# Reading an antibody interface on a tRNA-binding arm

The target is a valyl-tRNA synthetase tRNA-binding arm domain-containing protein from Thalassolituus, possibly just one domain of it: MVGTIDNAQTSLTEQMEQIETDIHRISNKLNNDGFMSKAPAAFVEKERDKLTALKKEQAKVKAQLNAADK

The starting binder is an antibody Fv: VH: DVQLQESGPGLVKPSQSLSLTCSVTGYSITSGYWWNWIRQFPGNKLEWMGYISSSGNTAYNPSLKNRVSITRDTSKNQFFLKLNSVTAEDTARYYCTRWLDKDGYWGQGTLVTVSA VL: DIVMTQSQKFMSTSVGDRVSITCKASQNIDTDVAWYQQKPGQSPKLLIYSASRRYTGVPDRFTGSGSGTDFTLTINNMKSEDLADYFCQQDFYWPITFGAGTKLELK

Backbone model:
């Protein structure tokens, strides 16, 4: 079932692309002066926690992609 | 596994305060995530009421006009909802939830009826 | 407040159909959309987060798409256990808001 191995690699690559997109979008929000000056502190904390969680997931998926290449 | 369970009185008189407890097992409310109260009205409309973060910071829905407060007792791993000056329009099923982008744990919900 | 509009309150469908449920945001919210399924007597269950990412354990017949203001939840090969209410939710900006829901019914 060659397609199964290819599908697993493609799925991890698709996950990485989505994670990178989400990191970029949240980083841009946290760099937006309008958002940062008006949002409640707890809402800003939520966005920072999302970013932290995504970076941890990024590292995990990157390790899985490296293992799959071997 | 993480479980959330709502508890509190099911009947509250108008003008009084509604108080609910969310008891959390399987995860410490100070270790991460966002701990919400969400209510569902008759007719299924959902309304986010507010949350308390793992560090104890809060944010509330402005539609509740400062009637709401969310607090916690970290030694019991519980967080609480207080809604003041209730009316019949506050009749709803109240849920507590744990949320961050990819986690979706909800309690079973508790019905609160506001009636004279 | 960001208004999330689900224009169809009810949708009639059949087992095996492809069903698309729409949600429109009153302003650009990037991909900060989640979709929930709620069956009678149950709590809402997360299906999709970040507009297109499936939550753990969700069958791959559920897909989410869209960005900006227009979002779609698609169910391929509709099954009887998929009869439920479906809600979209945004957390781009406070307060967090939900759509009014779409109920899937059998024809």
């Amino acid at each position: 079932m060659v397609g199964t191995i290819d599908n697993a690699q493609t799925s991890l690559t698709e996950q990485m692309e989505q994670i990178e997109t989400d990191i970029h979008r949240i980083s841009n929000k946290l760099n937006n002066d309008g958002f940062m000056s008006k949002a409640p502190a707890a809402f800003v904390e939520k966005e920072r926690d999302k970013l932290t969680a995504l970076k941890k997931e990024q590292a995990k998926v990157k390790a899985q992609l490296n293992a799959a290449d071997k | 596994d993480v479980q959330l369970q709502e508890s509190g009185p099911g009947l509250v008189k108008p003008s009084q305060s509604l108080s609910l407890t969310c008891s959390v097992t399987g995860y410490s409310i100070t270790s991460g995530y966002w701990w919400n109260w969400i209510r569902q009205f008759p007719g299924n409309k959902l309304e986010w009421m507010g949350y308390i973060s793992s560090s104890g910071n809060t944010a509330y829905n402005p539609s509740l006009k400062n009637r709401v407060s969310i607090t916690r007792d970290t030694s019991k791993n519980q967080f609480f909802l207080k809604l003041n000056s209730v009316t019949a329009e506050d009749t709803a099923r109240y849920y507590c939830t744990r949320w961050l982008d990819k986690d979706g744990y909800w309690g079973q919900g508790t019905l609160v009826t506001v009636s004279a | 407040d960001i208004v999330m509009t689900q224009s169809q309150k009810f949708m009639s469908t059949s087992v095996g159909d492809r069903v698309s449920i729409t949600c429109k945001a009153s302003q650009n919210i990037d991909t900060d959309v989640a979709w929930y399924q709620q069956k009678p007597g149950q709590s809402p269950k997360l299906l999709i987060y970040s507009a297109s990412r499936r939550y753990t354990g969700v069958p791959d017949r559920f897909t989410g798409s869209g960005s900006g203001t227009d979002f779609t939840l698609t169910i391929n090969n509709m099954k009887s256990e998929d009869l439920a209410d479906y809600f979209c939710q945004q957390d781009f900006y406070w307060p967090i808001t939900f759509g009014a829901g779409t109920k899937l019914e059998l024809k």

The site is mostly helical, with a loop at A39 and P40. Nonpolar F35, A42, F43 and L54 lie among charged residues, including D22, R25, K29, E45, K46, D49, K50 and E57.

Heavy and light chain residues carry H: and L:, target residues have no prefix, and numbering is sequential along each chain. All structures and binding effects are computed, not measured, and may be mistaken.

## W to Y at position H:34, T to A at position L:31

H:W34, in CDR-H1, rests against A42, E45 and K46 and hydrogen-bonds to D49. L:T31, in CDR-L1, hydrogen-bonds to R25. Does this mutant outperform the start?

Yes, it is predicted to, and becomes the running best. H:Y34 keeps the D49 bond and adds bonds to the backbone of E45 and K46, while L:A31 simply leans on R25. Tyrosine's hydroxyl may suit this polar stretch, though the two edits share the credit.

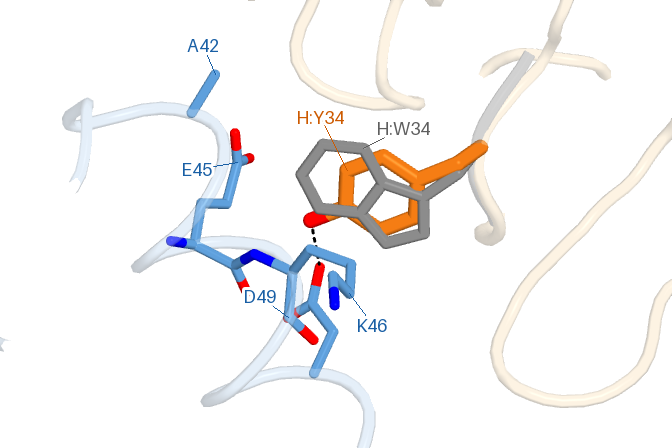
W to Y at position H:34 beside A42, E45, K46 and D49, with the old side chain gray, the new orange and target residues blue. Only one of the repeated predictions is pictured each time, with dashes for its possible hydrogen bonds; a bond that most other predictions lack is treated as absent in the text.

## Y to R at position H:51

H:Y51, in CDR-H2, hydrogen-bonds to the backbone of A42. Does arginine leave affinity intact?

No, predicted affinity drops. Arginine keeps that bond, but H:Y34 loses its backbone bonds to E45 and K46. A long, charged side chain probably unsettles the neighboring fit.

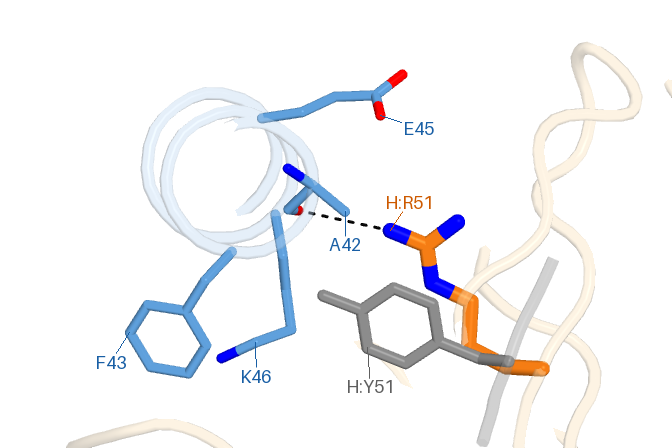
Y to R at position H:51, with A42, F43, E45 and K46.

## F to Y at position L:92, W to L at position L:94

In CDR-L3, L:F92 lies against K29 and makes a backbone hydrogen bond with it, while L:W94 covers P40 and F43. Do these edits compromise binding?

No, the modelled binding roughly matches the running best, which stays. L:Y92 holds K29 and reaches F35. L:L94 retains only F43, which L:Y93 now also meets, so the nonpolar cover seems merely redistributed.

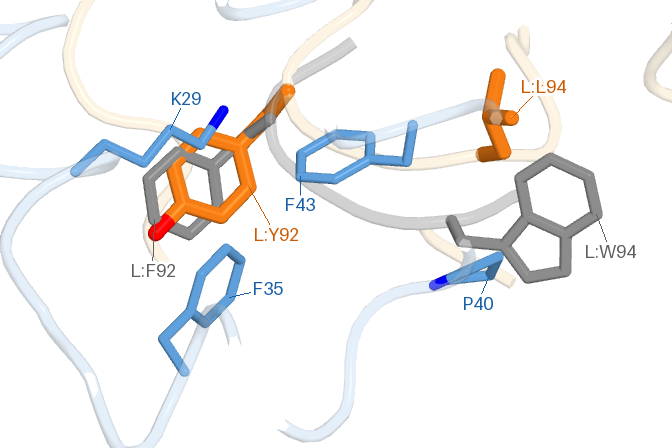
F to Y at position L:92 and W to L at position L:94, with K29, F35, P40 and F43.

## Y to K at position H:34, N to L at position H:57

H:Y34 bonds to E45, K46 and D49, and H:N57, in CDR-H2, bonds to E45. What happens to recognition?

It is predicted to suffer badly. The mutant has no reliable placement on the target, so new contacts cannot be read. Removing two hydrogen-bonding partners of the same helix is a plausible cause.

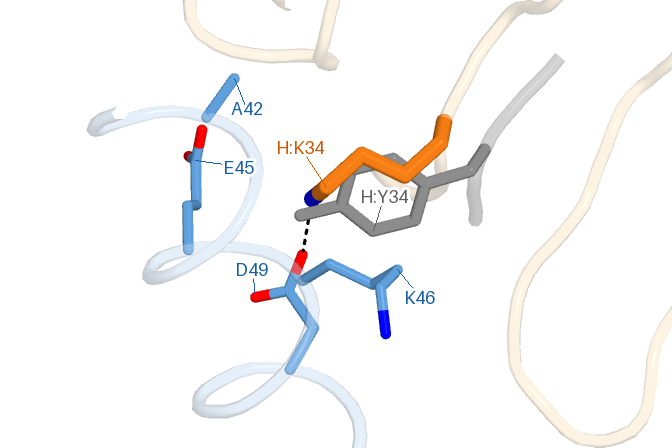
Y to K at position H:34, with A42, E45, K46 and D49.

## A to D at position L:31, R to S at position L:53

L:A31 touches R25. L:R53, in CDR-L2, lies along Q18 and forms salt bridges with D22 and E57. Do the edits raise, lower or preserve binding?

They lower predicted binding. L:D31 pairs with R25 and L:S53 hydrogen-bonds to Q18, but these apparently cannot repay the loss of an arginine that engages two acids.

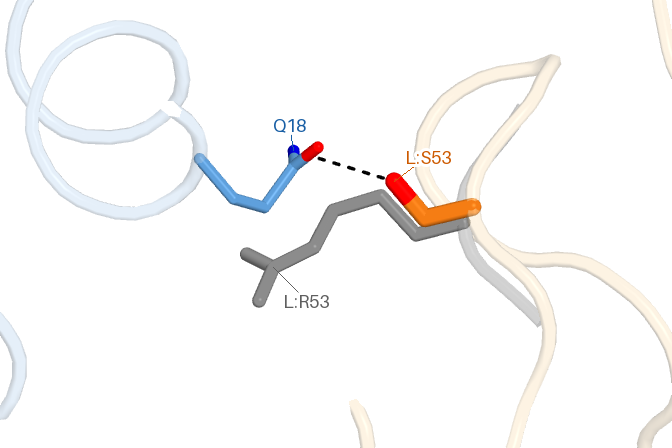
R to S at position L:53 near Q18, with the old binder laid onto the new pose.

## W to S at position H:99

H:W99, in CDR-H3, leans on K46. Does serine outperform it?

No, predicted performance is on par, and the running best stays. Serine makes no lasting contact, while H:Y51 picks up F43 and K46, and H:S53 and H:S55 lose their bonds to E45. The large ring appears dispensable.

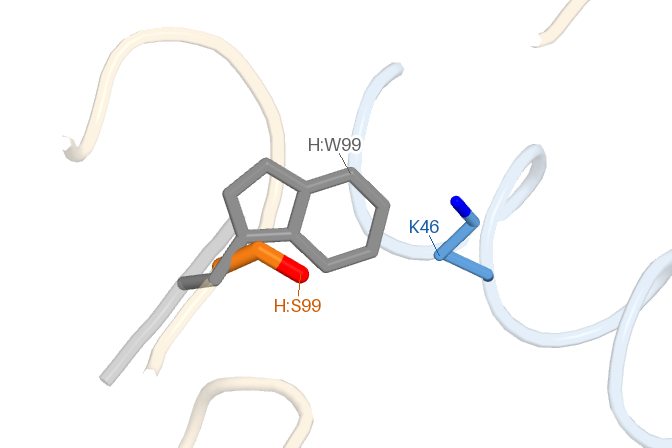
W to S at position H:99, with K46.

## S to V at position H:53, W to Y at position H:99

H:S53, in CDR-H2, hydrogen-bonds to E45, and H:W99 touches K46. Does affinity survive these edits?

Predicted affinity falls. H:V53 meets A42, H:Y99 only grazes K46, and H:Y34 loses its packing against E45. Valine may be awkward beside that acid. The missing serine bond alone is a weak explanation, since the previous mutant loses it without penalty.

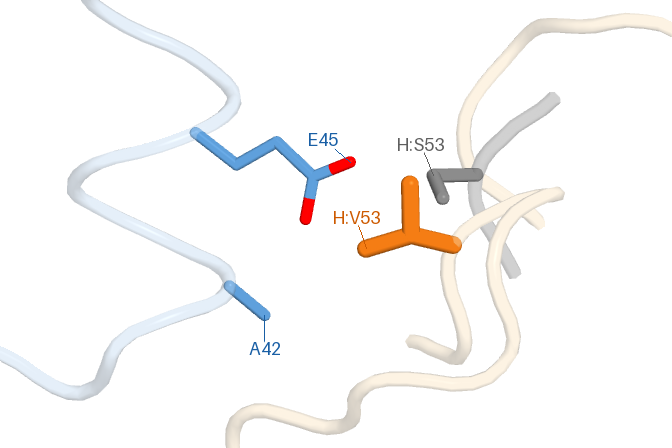
S to V at position H:53, with A42 and E45.

## L to W at position H:100, Y to R at position L:93

H:L100, in CDR-H3, sits against D49 and K50, and L:Y93 against F35. Does this pair compromise binding?

Yes, severely, in the prediction. H:W100 keeps both neighbors, but L:R93 merely brushes N32, F35 and F43, and H:Y34 loses packing on E45 and D49. Either crowding by tryptophan or a charge on the nonpolar patch could be responsible.

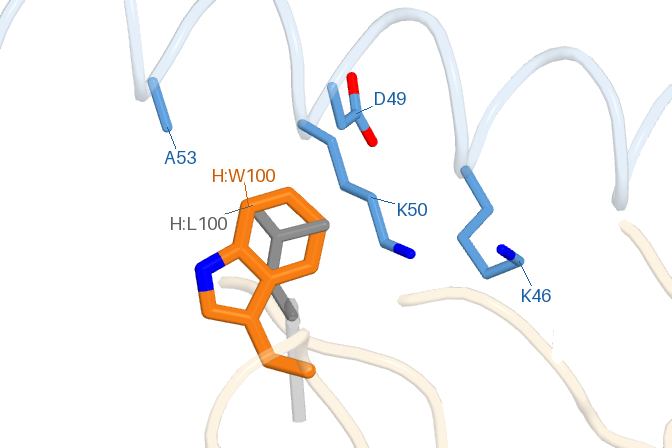
L to W at position H:100, with K46, D49, K50 and A53.

## S to H at position H:54, T to I at position H:58

In CDR-H2, H:S54 has no persistent contact and H:T58 just skims A42. How does recognition respond?

Predicted recognition improves, and both edits enter the running best. H:H54 hydrogen-bonds to E45 and D49, while H:I58 still only skims A42. Histidine's longer reach is the likelier reason, though it is not tested alone.

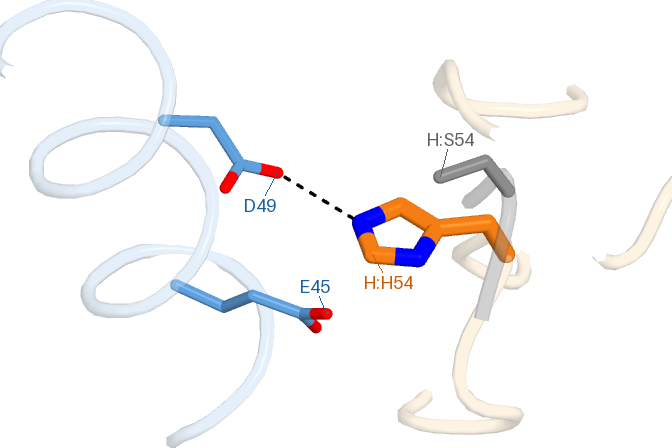
S to H at position H:54, with E45 and D49.

## Y to R at position H:34, N to H at position H:57

H:Y34 bonds to E45, K46 and D49, while H:N57 touches A42 and bonds to E45. Is binding raised, lowered or preserved?

Predicted binding is far lower, and the pose shifts. H:H57 keeps the E45 bond, but H:R34 only touches K46. As with lysine, a positive charge seems a poor substitute for tyrosine's ring and hydroxyl, despite the nearby acids.

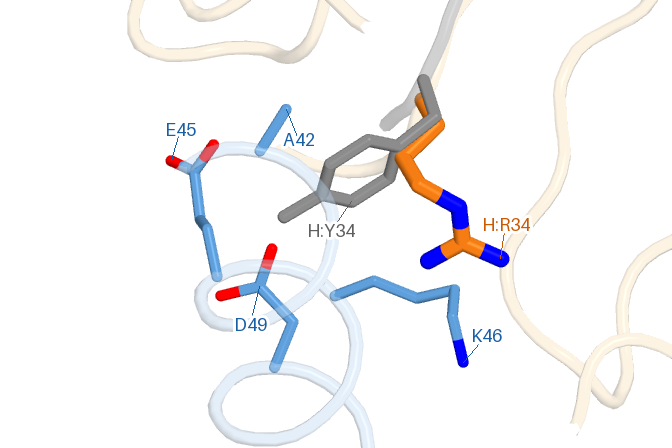
Y to R at position H:34, with A42, E45, K46 and D49.

## Y to F at position H:51, A to I at position H:59, S to D at position L:52, D to S at position L:91

H:Y51 contacts A42 and bonds to its backbone. H:A59 grazes P40 and A42, and L:S52 grazes Q18. L:D91, in CDR-L3, bridges to K46 and K50 but lies near the like-charged E47. Does this mutant beat the running best?

No, it is predicted to be about level and is set aside. H:F51 keeps A42 without the bond, L:D52 still scarcely reaches Q18, and L:S91 keeps only a backbone bond with K46. Relief from E47 and new packing of H:I59 on P40, A42 and F43 may offset the lost bridges.

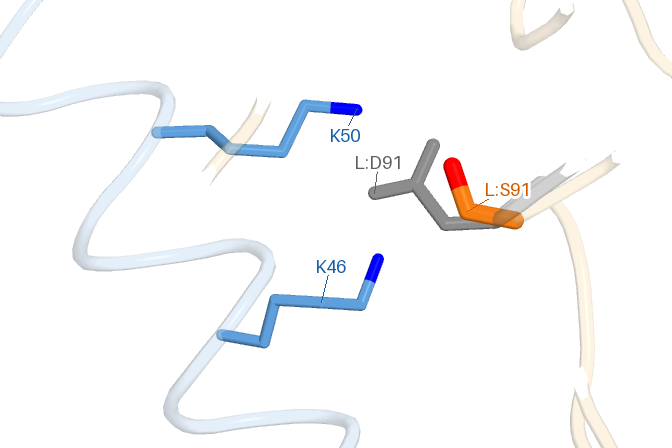
D to S at position L:91, with K46 and K50.

## D to L at position H:101

H:D101, in CDR-H3, lies against K50, with no salt bridge in the current model. Does leucine leave affinity unchanged?

No, predicted affinity increases, and the edit joins the running best. H:L101 reaches L54, and H:Y51 gains contact with K46. Trading an unpaired charge for leucine-to-leucine packing probably explains the gain.

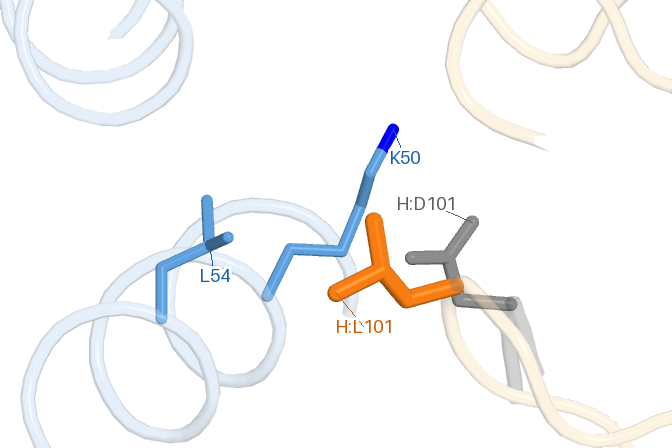
D to L at position H:101, with K50 and L54.

## N to L at position H:57, W to D at position H:99

H:N57 touches A42 and bonds to E45, while H:W99 now has no stable contact. Do these edits compromise binding?

No, computed binding is much the same, and neither is adopted here. H:L57 trades the hydrogen bond for packing along A41, A42 and E45, and H:D99 bridges to K46. The effects may cancel. Leucine's tolerance here also points toward H:K34 as the cause of the earlier collapse.

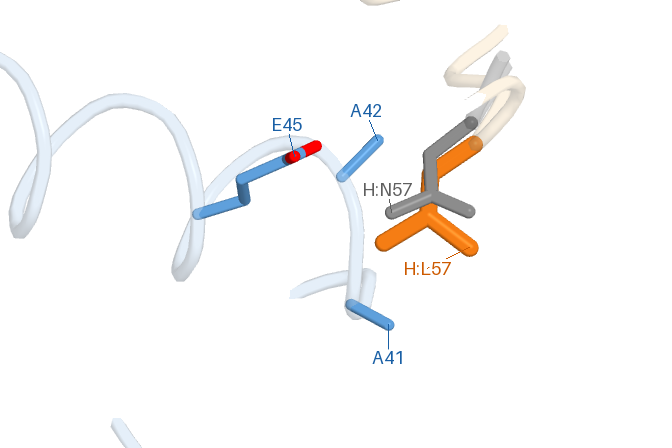
N to L at position H:57, with A41, A42 and E45.

## W to D at position H:99, G to V at position H:104, S to T at position L:52, W to L at position L:94

H:W99 and H:G104 make no lasting contact, and L:S52 grazes Q18. L:W94 now spreads over F35, K38, A39, P40 and F43. What becomes of recognition?

It is predicted to improve, and all four edits are carried forward. H:D99 takes over the K46 salt bridge from L:D91. L:L94 keeps only F43, while L:Y93 gains A39 and F43. H:V104 and L:T52 have no steady partners. Since H:D99 and L:L94 each appear earlier in neutral mutants, the contacts do not single out a cause.

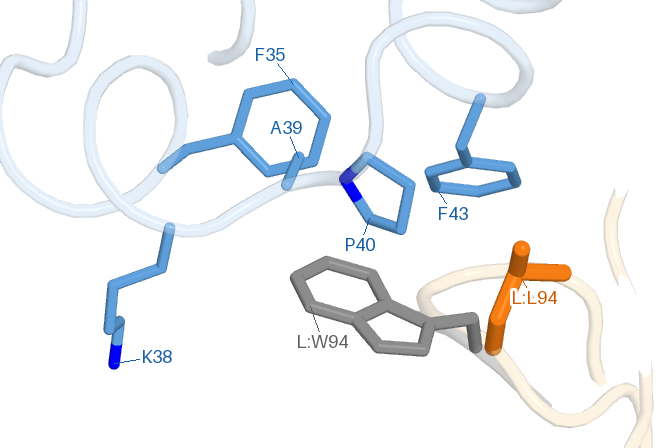
W to L at position L:94, with F35, K38, A39, P40 and F43.

## L to D at position H:100, L to K at position L:94

H:L100 rests on D49 and K50, and L:L94 on F43. Do the edits raise, lower or preserve binding?

They lower predicted binding sharply. H:D100 loses steady contact, perhaps repelled by D49, and L:K94 brings a charge against P40 and F43. H:Y34 also loses its backbone bonds. Both positions probably prefer nonpolar side chains, though the blame cannot be divided.

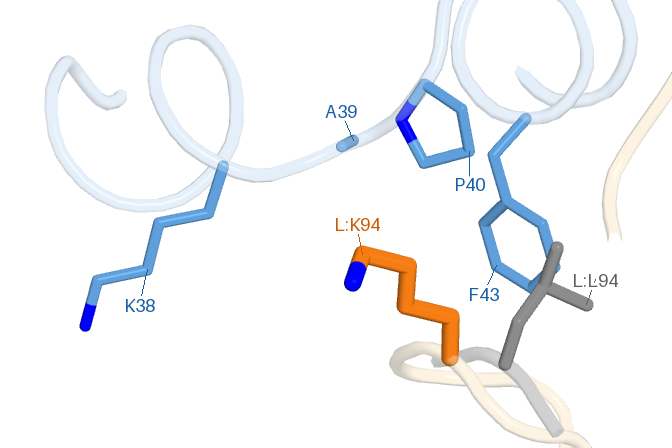
L to K at position L:94, with K38, A39, P40 and F43.

## What the predictions favor

The overall best is the mutant that introduces H:V104 and its three companion edits. It has a confidently modelled interface and is predicted to bind far better than the start: VH: DVQLQESGPGLVKPSQSLSLTCSVTGYSITSGYYWNWIRQFPGNKLEWMGYISHSGNIAYNPSLKNRVSITRDTSKNQFFLKLNSVTAEDTARYYCTRDLLKDVYWGQGTLVTVSA VL: DIVMTQSQKFMSTSVGDRVSITCKASQNIDADVAWYQQKPGQSPKLLIYSATRRYTGVPDRFTGSGSGTDFTLTINNMKSEDLADYFCQQDFYLPITFGAGTKLELK

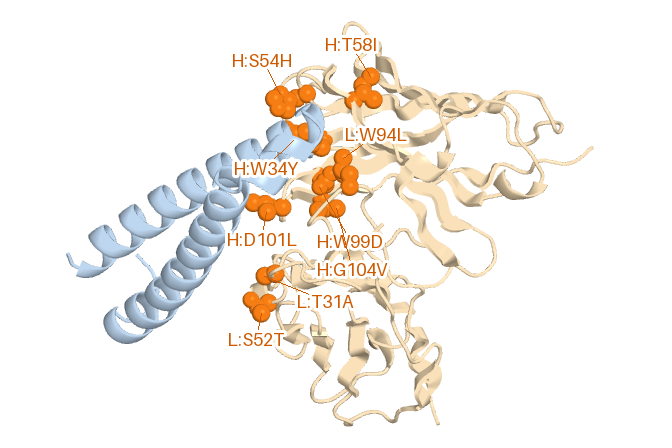
The whole final complex, with the target pale blue, the binder pale orange and side chains that differ from the start as orange spheres.

Around E45, K46 and D49, the predictions favor tyrosine at H:34, an aromatic ring at H:51, and hydrogen-bonding side chains at H:53 and H:54. H:57 is more permissive. Nonpolar packing comes from leucines at H:100 and H:101 against D49, K50 and L54, and from L:Y93 and L:L94 around F35 and F43.

Complementary charges complete the interface: L:R53 with D22 and E57, H:K102 with E57, L:D32 with R25 and K29, H:D99 with K46, and L:D91 with K50.

The predictions argue against lysine or arginine at H:34, H:51, L:93 or L:94, against tryptophan or aspartate at H:100, and against removing L:R53. Of these warnings, only the one for H:51 rests on a single edit. On this highly charged target, a charge appears useful where it has a partner and spares the surrounding packing.